The target is a putative bacterial pterin-4-alpha-carbinolamine dehydratase: MMITEEEATTMTEPSNAESDDQPQNEGLTDDEVRAALGRLPGWQLRDGALRRRFEFADFAEAFAFMSRVAPLAEAANHHPDWSNSYNVVTVDLISHDAGTLTMRDTDLAAAIQRVA

The starting antibody Fv, with heavy (H:) and light (L:) chains each numbered sequentially, is: VH: EVQLLESGGGLVQPGGSLRLSCAASGFDFDDFYMSWVRQAPGKGLEWVSSIRSSTGNTYYADSVKGRFTISRDNSKNTLYLQMNSLRAEDTAVYYCARIALYFSSSNSSDDVWGQGTTVTVSS VL: QAVLTQPASLSASPGASASLTCTLRSGISVRGFSIYWYQQKPGSPPQYLLRYYTDSHKQQGSGVPSRFSGSKDASANAGILLISGLQSEDEADYYCMIMHRRDEVFGGGTKLTVL

Predicted structure:
Amino acid sequence: MMITEEEATTMTEPSNAESDDQPQNEGLTDDEVRAALGRLPGWQLRDGALRRRFEFADFAEAFAFMSRVAPLAEAANHHPDWSNSYNVVTVDLISHDAGTLTMRDTDLAAAIQRVA
Amino acid sequence: EVQLLESGGGLVQPGGSLRLSCAASGFDFDDFYMSWVRQAPGKGLEWVSSIRSSTGNTYYADSVKGRFTISRDNSKNTLYLQMNSLRAEDTAVYYCARIALYFSSSNSSDDVWGQGTTVTVSS
Amino acid sequence: QAVLTQPASLSASPGASASLTCTLRSGISVRGFSIYWYQQKPGSPPQYLLRYYTDSHKQQGSGVPSRFSGSKDASANAGILLISGLQSEDEADYYCMIMHRRDEVFGGGTKLTVL
Repeated sequence: MMITEEEATTMTEPSNAESDDQPQNEGLTDDEVRAALGRLPGWQLRDGALRRRFEFADFAEAFAFMSRVAPLAEAANHHPDWSNSYNVVTVDLISHDAGTLTMRDTDLAAAIQRVA
Repeated sequence: EVQLLESGGGLVQPGGSLRLSCAASGFDFDDFYMSWVRQAPGKGLEWVSSIRSSTGNTYYADSVKGRFTISRDNSKNTLYLQMNSLRAEDTAVYYCARIALYFSSSNSSDDVWGQGTTVTVSS
Repeated sequence: QAVLTQPASLSASPGASASLTCTLRSGISVRGFSIYWYQQKPGSPPQYLLRYYTDSHKQQGSGVPSRFSGSKDASANAGILLISGLQSEDEADYYCMIMHRRDEVFGGGTKLTVL
């Protein structure tokens, strides 16, 4: 029997004391994750993270893609664990603090998909 | 049966090096975030380092950055910790751990710890 | 200030309940973290007990009795491990942990004595 979930985000600049004033994202249910994956072709659930491998024509295109993702991640205050090897970018999205997927993960995946 | 077995501990002089290994079995090693956690004699648990499977990202406690390197060989189901420039304060039992980062309807969400391997740094 | 603070010791009687706290420092909120709990007996490695994010997202470790449960006290900014129906074998050290900025951060541990 297993059930438990939580999430938090901290900011580098304090605004109004990093207390409970910001809404806490709920963890996604299995049904919500399945529904989100149906709208996110190419993304997989792996080790609890949303994962997608992107392959480009060359390094310049891969880097340009990462450069388009960076402001989306910054605006969302949610950052991927990712790597780049030449023309390949591998992206994992997970809310580490919460220890589960939240809507921040699926929203960022959708935004990334739109700029791929 | 899920198992983690550490090895490679021993006695080493300050400034020396050791490489720890953690053999994993009973689960799909490629799919899991893995960590090293240590415990000095009579003290609490202290995180050392972690590594993600898919992206290969590595993370280190400040106390070991630049001296320790975590790695994994997914073809051998083995996690490694290369420890260089060892100091007396690195003396501890070193545990390999599988740490779950998600909740799943499947039953592979337990954290799992090995039995530990002892590193003693002493002149 | 330590990220997580646990009392060094706690005593309770057999059959009673013990409430072990894991308090986050000011500036971070317990609401945003899964709280992991581990039990350690002398001479043994830590053993996973459970983790708690919310009532809808929590996980009991395999073989861990239901008398162990997790919760949070938001007003105290703390994770809680509740052990009901205390038994002598529950005498152990208990550690909490959170994932904070991709670091695993452990509390200092609480030694529970069952008198």

All structures and binding effects here are computed, not measured, and may be mistaken.

## Step 1: H:S54A

H:S54 rests against target R51 and hydrogen-bonds to target D92, so what does removing its hydroxyl do? Predicted binding is unchanged, and the starting design remains the parent. Alanine keeps the R51 contact but loses the bond, while the pose shifts and H:N57 meets target D81. The hydroxyl seems dispensable.

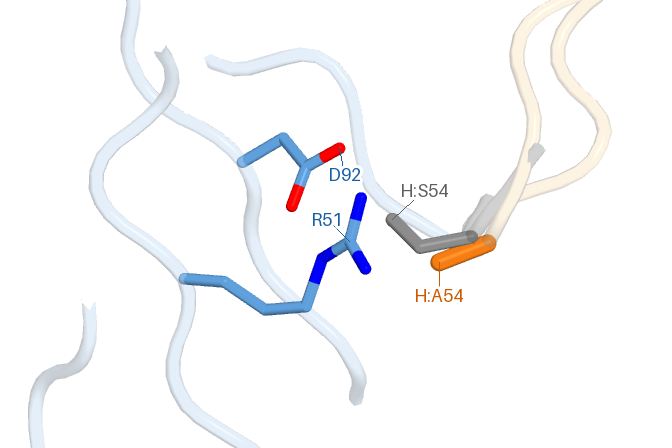
H:S54A beside target R51 and D92, with the old side chain gray, the new one orange and target residues blue. The close-ups each come from a single predicted structure, whose polar contacts are dashed; the description keeps to bonds found in a majority of the models.

## Step 2: L:V30H

L:V30 has no lasting contact with the target; does a larger, more polar histidine change anything? The replacement is predicted to be tolerated, but is not kept. Although the pose moves, histidine finds no steady partner either, which probably explains the neutral result.

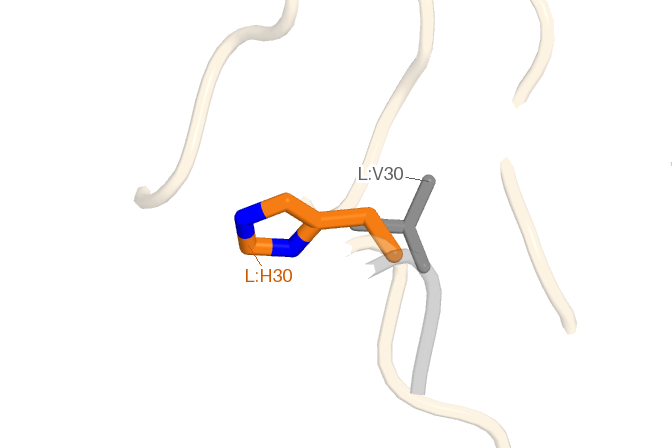
L:V30H, with no target residue near enough to show.

## Step 3: L:Y53L

L:Y53 hydrogen-bonds to the backbone of target N25 and lies against target A98 and T100. How does leucine compare? Affinity is expected to stay about the same, and the parent stands. In a shifted pose, leucine touches target E26 and A98, so new packing may offset the lost contacts.

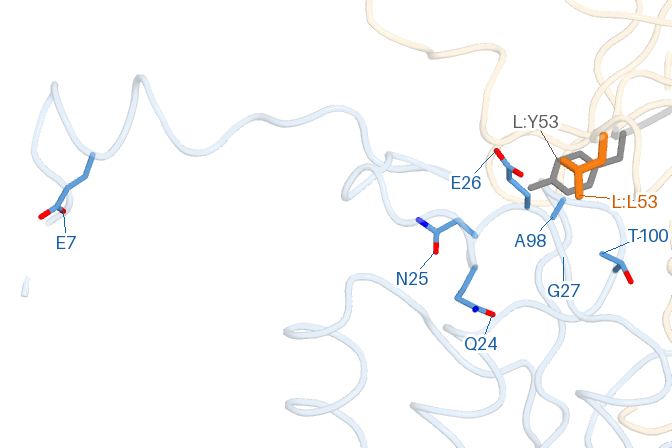
L:Y53L among target residues including N25, E26, A98 and T100.

## Step 4: H:S54G

What if H:S54, the neighbor of target R51 and D92, loses its side chain altogether? This variant is predicted to bind better and becomes the parent. The pose shifts, and glycine only grazes R51, so direct contacts do not explain the gain. Since alanine was neutral, glycine's backbone freedom or smaller size may help the loop settle.

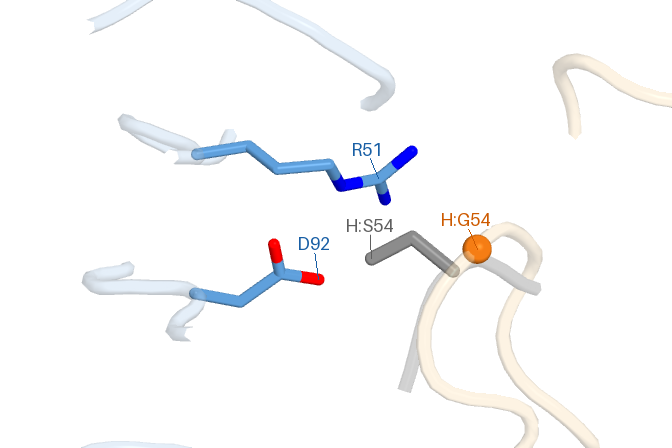
H:S54G near target R51 and D92.

## Step 5: L:M99R

L:M99 sits against target H96. What happens with arginine, also long but positively charged? Predicted binding is sharply reduced, and methionine stays. The complex can no longer be modelled with confidence, leaving the new contacts unknown. Plausibly, this site cannot accommodate a bulky charge in place of a nonpolar group.

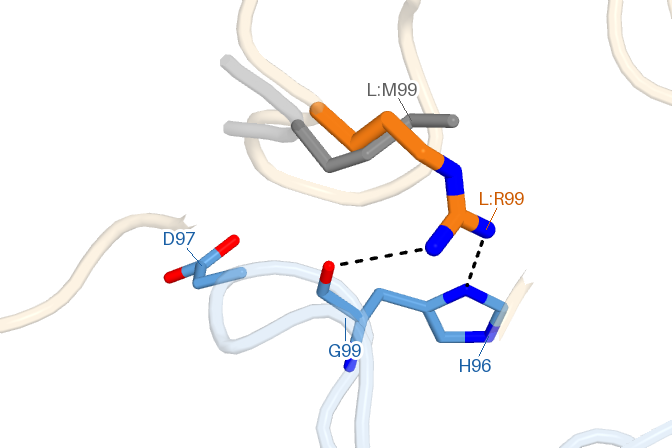
L:M99R with target H96, D97 and G99.

## Step 6: H:F32H/H:L101F

H:F32 brushes target D47, and H:L101 contacts target I94. How do histidine and phenylalanine fare in their places? The modelled interface improves, and both are carried forward. H:H32 still only brushes D47, H:F101 reaches target H96 as well as I94, and H:D31 gains a salt bridge to target R51. The broad aromatic ring may fill the space better, though this step cannot separate the two replacements.

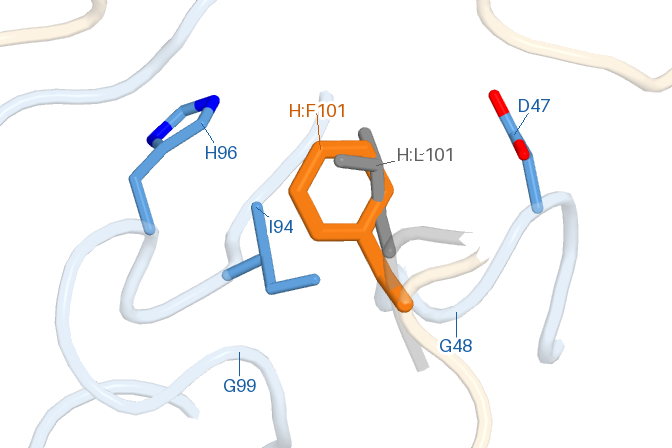
H:L101F with target D47, G48, I94, H96 and G99.

## Step 7: H:T55S/H:Y59K

H:T55 lies across target D81, W82, T90 and D92, and H:Y59 hydrogen-bonds to D81. What follows from serine and lysine here? The pair is expected to reduce affinity and is dropped. Serine preserves a backbone hydrogen bond to target S83 but packs only against W82, and lysine finds no stable partner. D81 gains a bond from H:N57 but loses its salt bridge with L:R102. Thinner packing and these losses at D81 could both contribute.

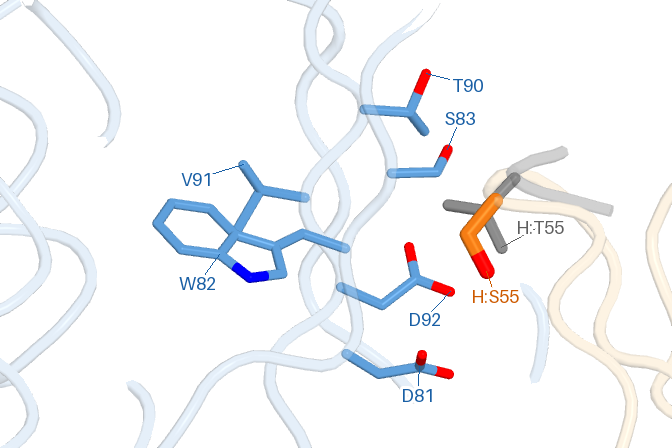
H:T55S beside target D81, W82, S83, T90 and D92.

## Step 8: H:F101V

With H:F101 covering target I94 and H96, what does a compact valine do? It is predicted to bind worse, so phenylalanine stays. Valine merely skims target D47, I94, G99 and T100, and the bridge from H:D31 to target R51 disappears. Despite some new packing elsewhere, the position appears to need a larger side chain.

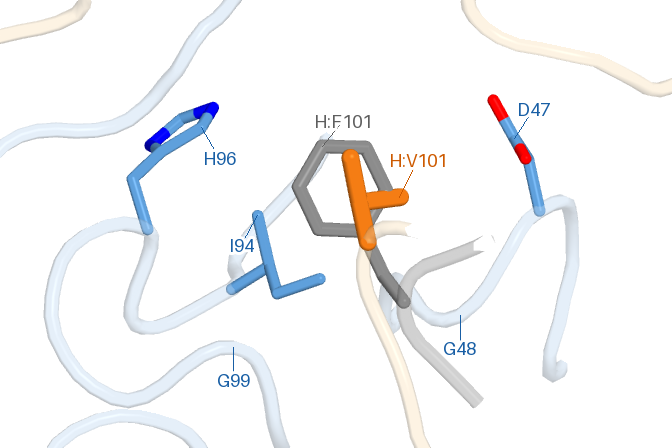
H:F101V with target D47, G48, I94, H96 and G99.

## Step 9: L:H57L

L:H57 touches target G27 and hydrogen-bonds to the backbone of target L28. What is the effect of a nonpolar leucine? Predicted binding is essentially unchanged, and the parent is retained. Leucine leans on both residues without the bond. As the pose shifts, light-chain contacts with target D20 and N25 go, perhaps balanced by a new backbone bond between H:F101 and target T100.

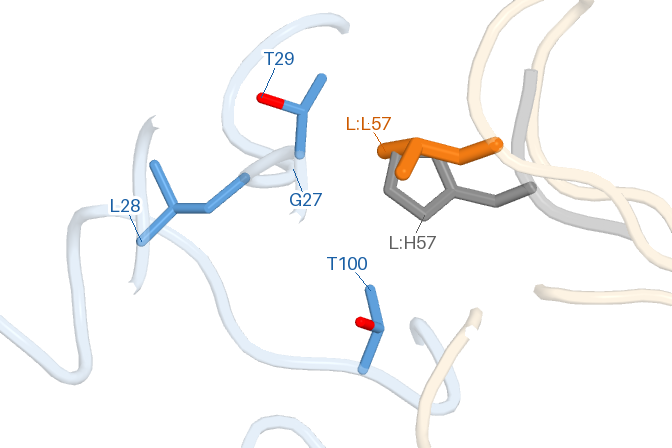
L:H57L near target G27, L28, T29 and T100.

## Step 10: H:N57H/L:I28L/L:R101D

H:N57 contacts target D81 and bonds to the backbone of target W82, while L:I28 and L:R101 have no steady target partners. What comes of replacing all three? The combination is predicted to be advantageous and becomes the parent. H:H57 keeps the bond and adds packing against W82, and L:L28 still makes no lasting contact. L:D101 forms a backbone hydrogen bond to target D97, although this brings two negative charges close. Elsewhere, H:F103 reaches target L28, while salt bridges from H:D31 and H:R52 are lost. The added contacts may outweigh these costs, but no single replacement can be credited.

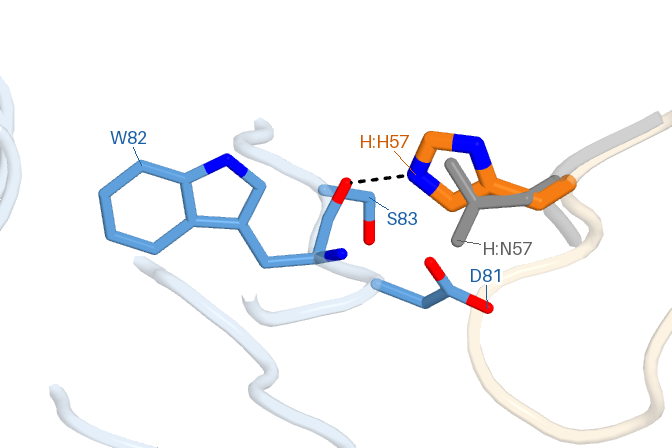
H:N57H beside target D81, W82 and S83.

## Step 11: H:H32Y/L:R31V/L:H57L

H:H32 grazes target D47, L:R31 rests on target D20, and L:H57 touches target G27, L28 and T100, bonding to the L28 backbone. How does the design respond to tyrosine, valine and leucine? The modelled interface deteriorates severely, and none is kept. H:Y32 still only grazes D47, L:V31 moves to target P23, and L:L57 touches target G27 and T29 without the bond. Hydrogen bonds from H:D31 and H:Y102 to the target backbone at D47 and G99 also vanish. Because L:H57L alone was neutral in an earlier parent, the harm may come from the other replacements or the changed context.

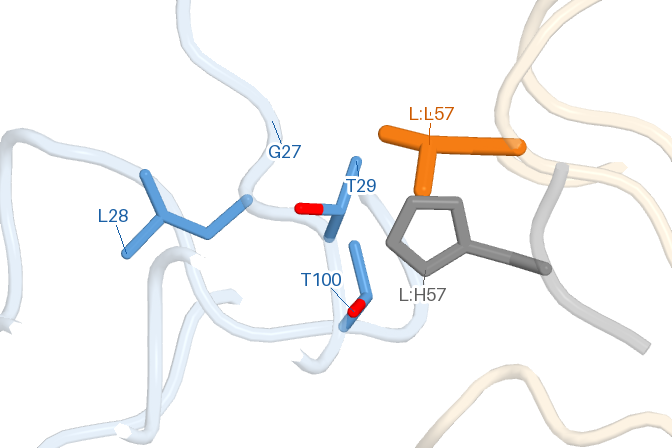
L:H57L with target G27, L28, T29 and T100.

## Step 12: H:S53G/H:H57N/L:R31G

H:S53 hydrogen-bonds to target D47 and R51, H:H57 lies against target D81 and W82, and L:R31 touches target D20. What do two glycines and a return to asparagine bring? Together they are expected to enhance affinity, giving a new parent. H:G53 retains just its backbone bond to R51, H:N57 still contacts D81 and bonds to the W82 backbone, and L:G31 hardly reaches D20. Nearby, H:D31 regains its bridge to R51, H:H32 settles against D47, and H:R52 packs against target D92. A more flexible loop may let these neighbors fit better, though the individual effects are unresolved.

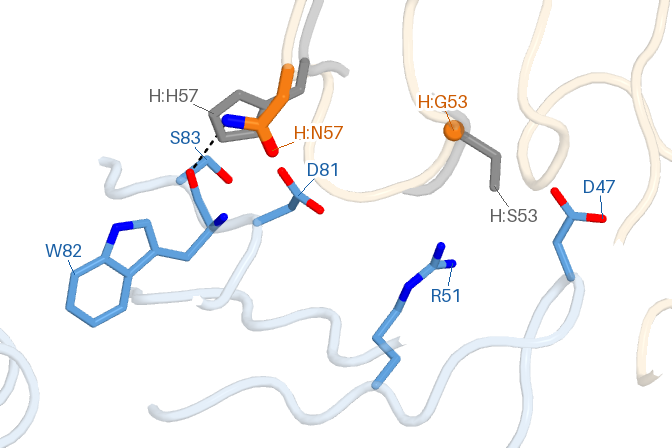
H:S53G/H:H57N with target D47, R51, D81, W82 and S83.

## Step 13: H:F103Y/L:F33L/L:Y53P

H:F103 nestles among target L28, D30, V33, L45, G48 and L101. L:F33 touches target D97, and L:Y53 engages target N25, A98 and T100. What happens with tyrosine, leucine and proline? The set is predicted to be damaging and is discarded. In a shifted pose, H:Y103 hydrogen-bonds to D30 and the G48 backbone but leaves L28. L:L33 stays on D97, while L:P53 touches target G99 and T100 without bonding to N25. A hydroxyl in a largely nonpolar pocket or a loop stiffened by proline could be responsible.

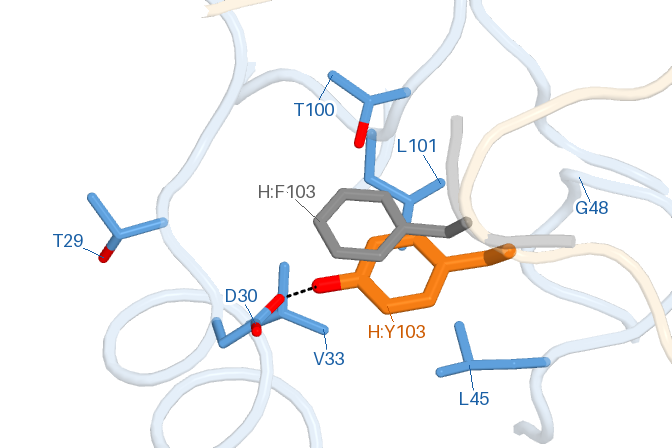
H:F103Y among target residues including D30, V33, L45, G48 and L101.

## Step 14: H:Y102L/H:F103V/L:G32K

H:Y102 rests on target T100 and shares a backbone bond with target G99, H:F103 fills its pocket, and L:G32 skims target D20, D97 and A98. How do leucine, valine and lysine compare? Predicted binding is reduced, so the parent stands. H:L102 preserves the G99 and T100 contacts, and L:K32 forms a salt bridge with D97, but H:V103 scarcely reaches the pocket walls. Lost nonpolar packing is a likely cause, although valine is not tested alone.

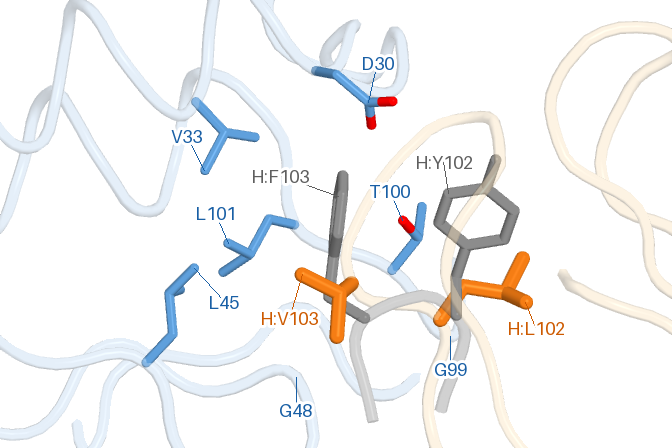
H:Y102L/H:F103V with target D30, V33, L45, G48, G99, T100 and L101.

## What the predictions favor

The best design comes from step 12 and carries H:F32H/H:S53G/H:S54G/H:L101F/L:I28L/L:R31G/L:R101D. Its interface is modelled confidently, and it is predicted to bind far better than the start.

Its sequence is: VH: EVQLLESGGGLVQPGGSLRLSCAASGFDFDDHYMSWVRQAPGKGLEWVSSIRGGTGNTYYADSVKGRFTISRDNSKNTLYLQMNSLRAEDTAVYYCARIAFYFSSSNSSDDVWGQGTTVTVSS VL: QAVLTQPASLSASPGASASLTCTLRSGLSVGGFSIYWYQQKPGSPPQYLLRYYTDSHKQQGSGVPSRFSGSKDASANAGILLISGLQSEDEADYYCMIMHDRDEVFGGGTKLTVL

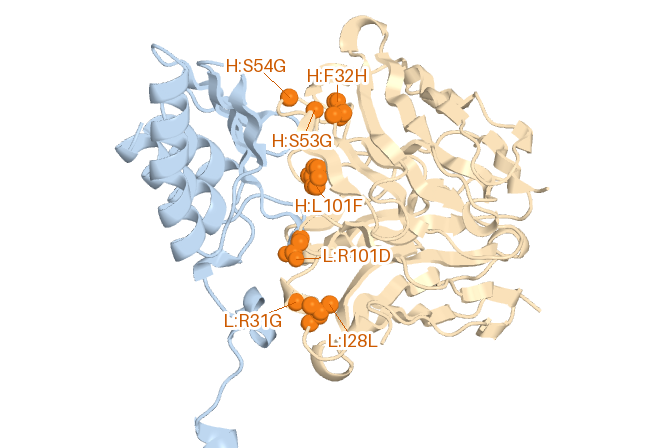
The final complex, with the target pale blue, the binder pale orange and side chains that differ from the start as orange spheres.

The predictions favor large nonpolar rings in the third heavy-chain binding loop: H:F101 against target I94, and H:F103 in the pocket lined by target L28, V33, L45 and L101. In the second loop they favor glycine at H:54, and possibly H:53, beside residues that pack and bond around target D81, W82 and D92, namely H:R52, H:T55, H:N57 and H:Y59. Complementary charges pair H:D31 with target R46 and R51, H:R52 with target D92, and L:R102 with target D81. Backbone bonds join H:Y102 to target G99 and L:S34 to target D97.

Leucine is predicted to be tolerated at L:53 or L:57 as a lone replacement. The models disfavor arginine at L:99 and valine at H:101. Less certainly, because the replacements come in groups, they also argue against making H:F103 smaller or more polar, or giving up the contacts of H:T55 and H:Y59.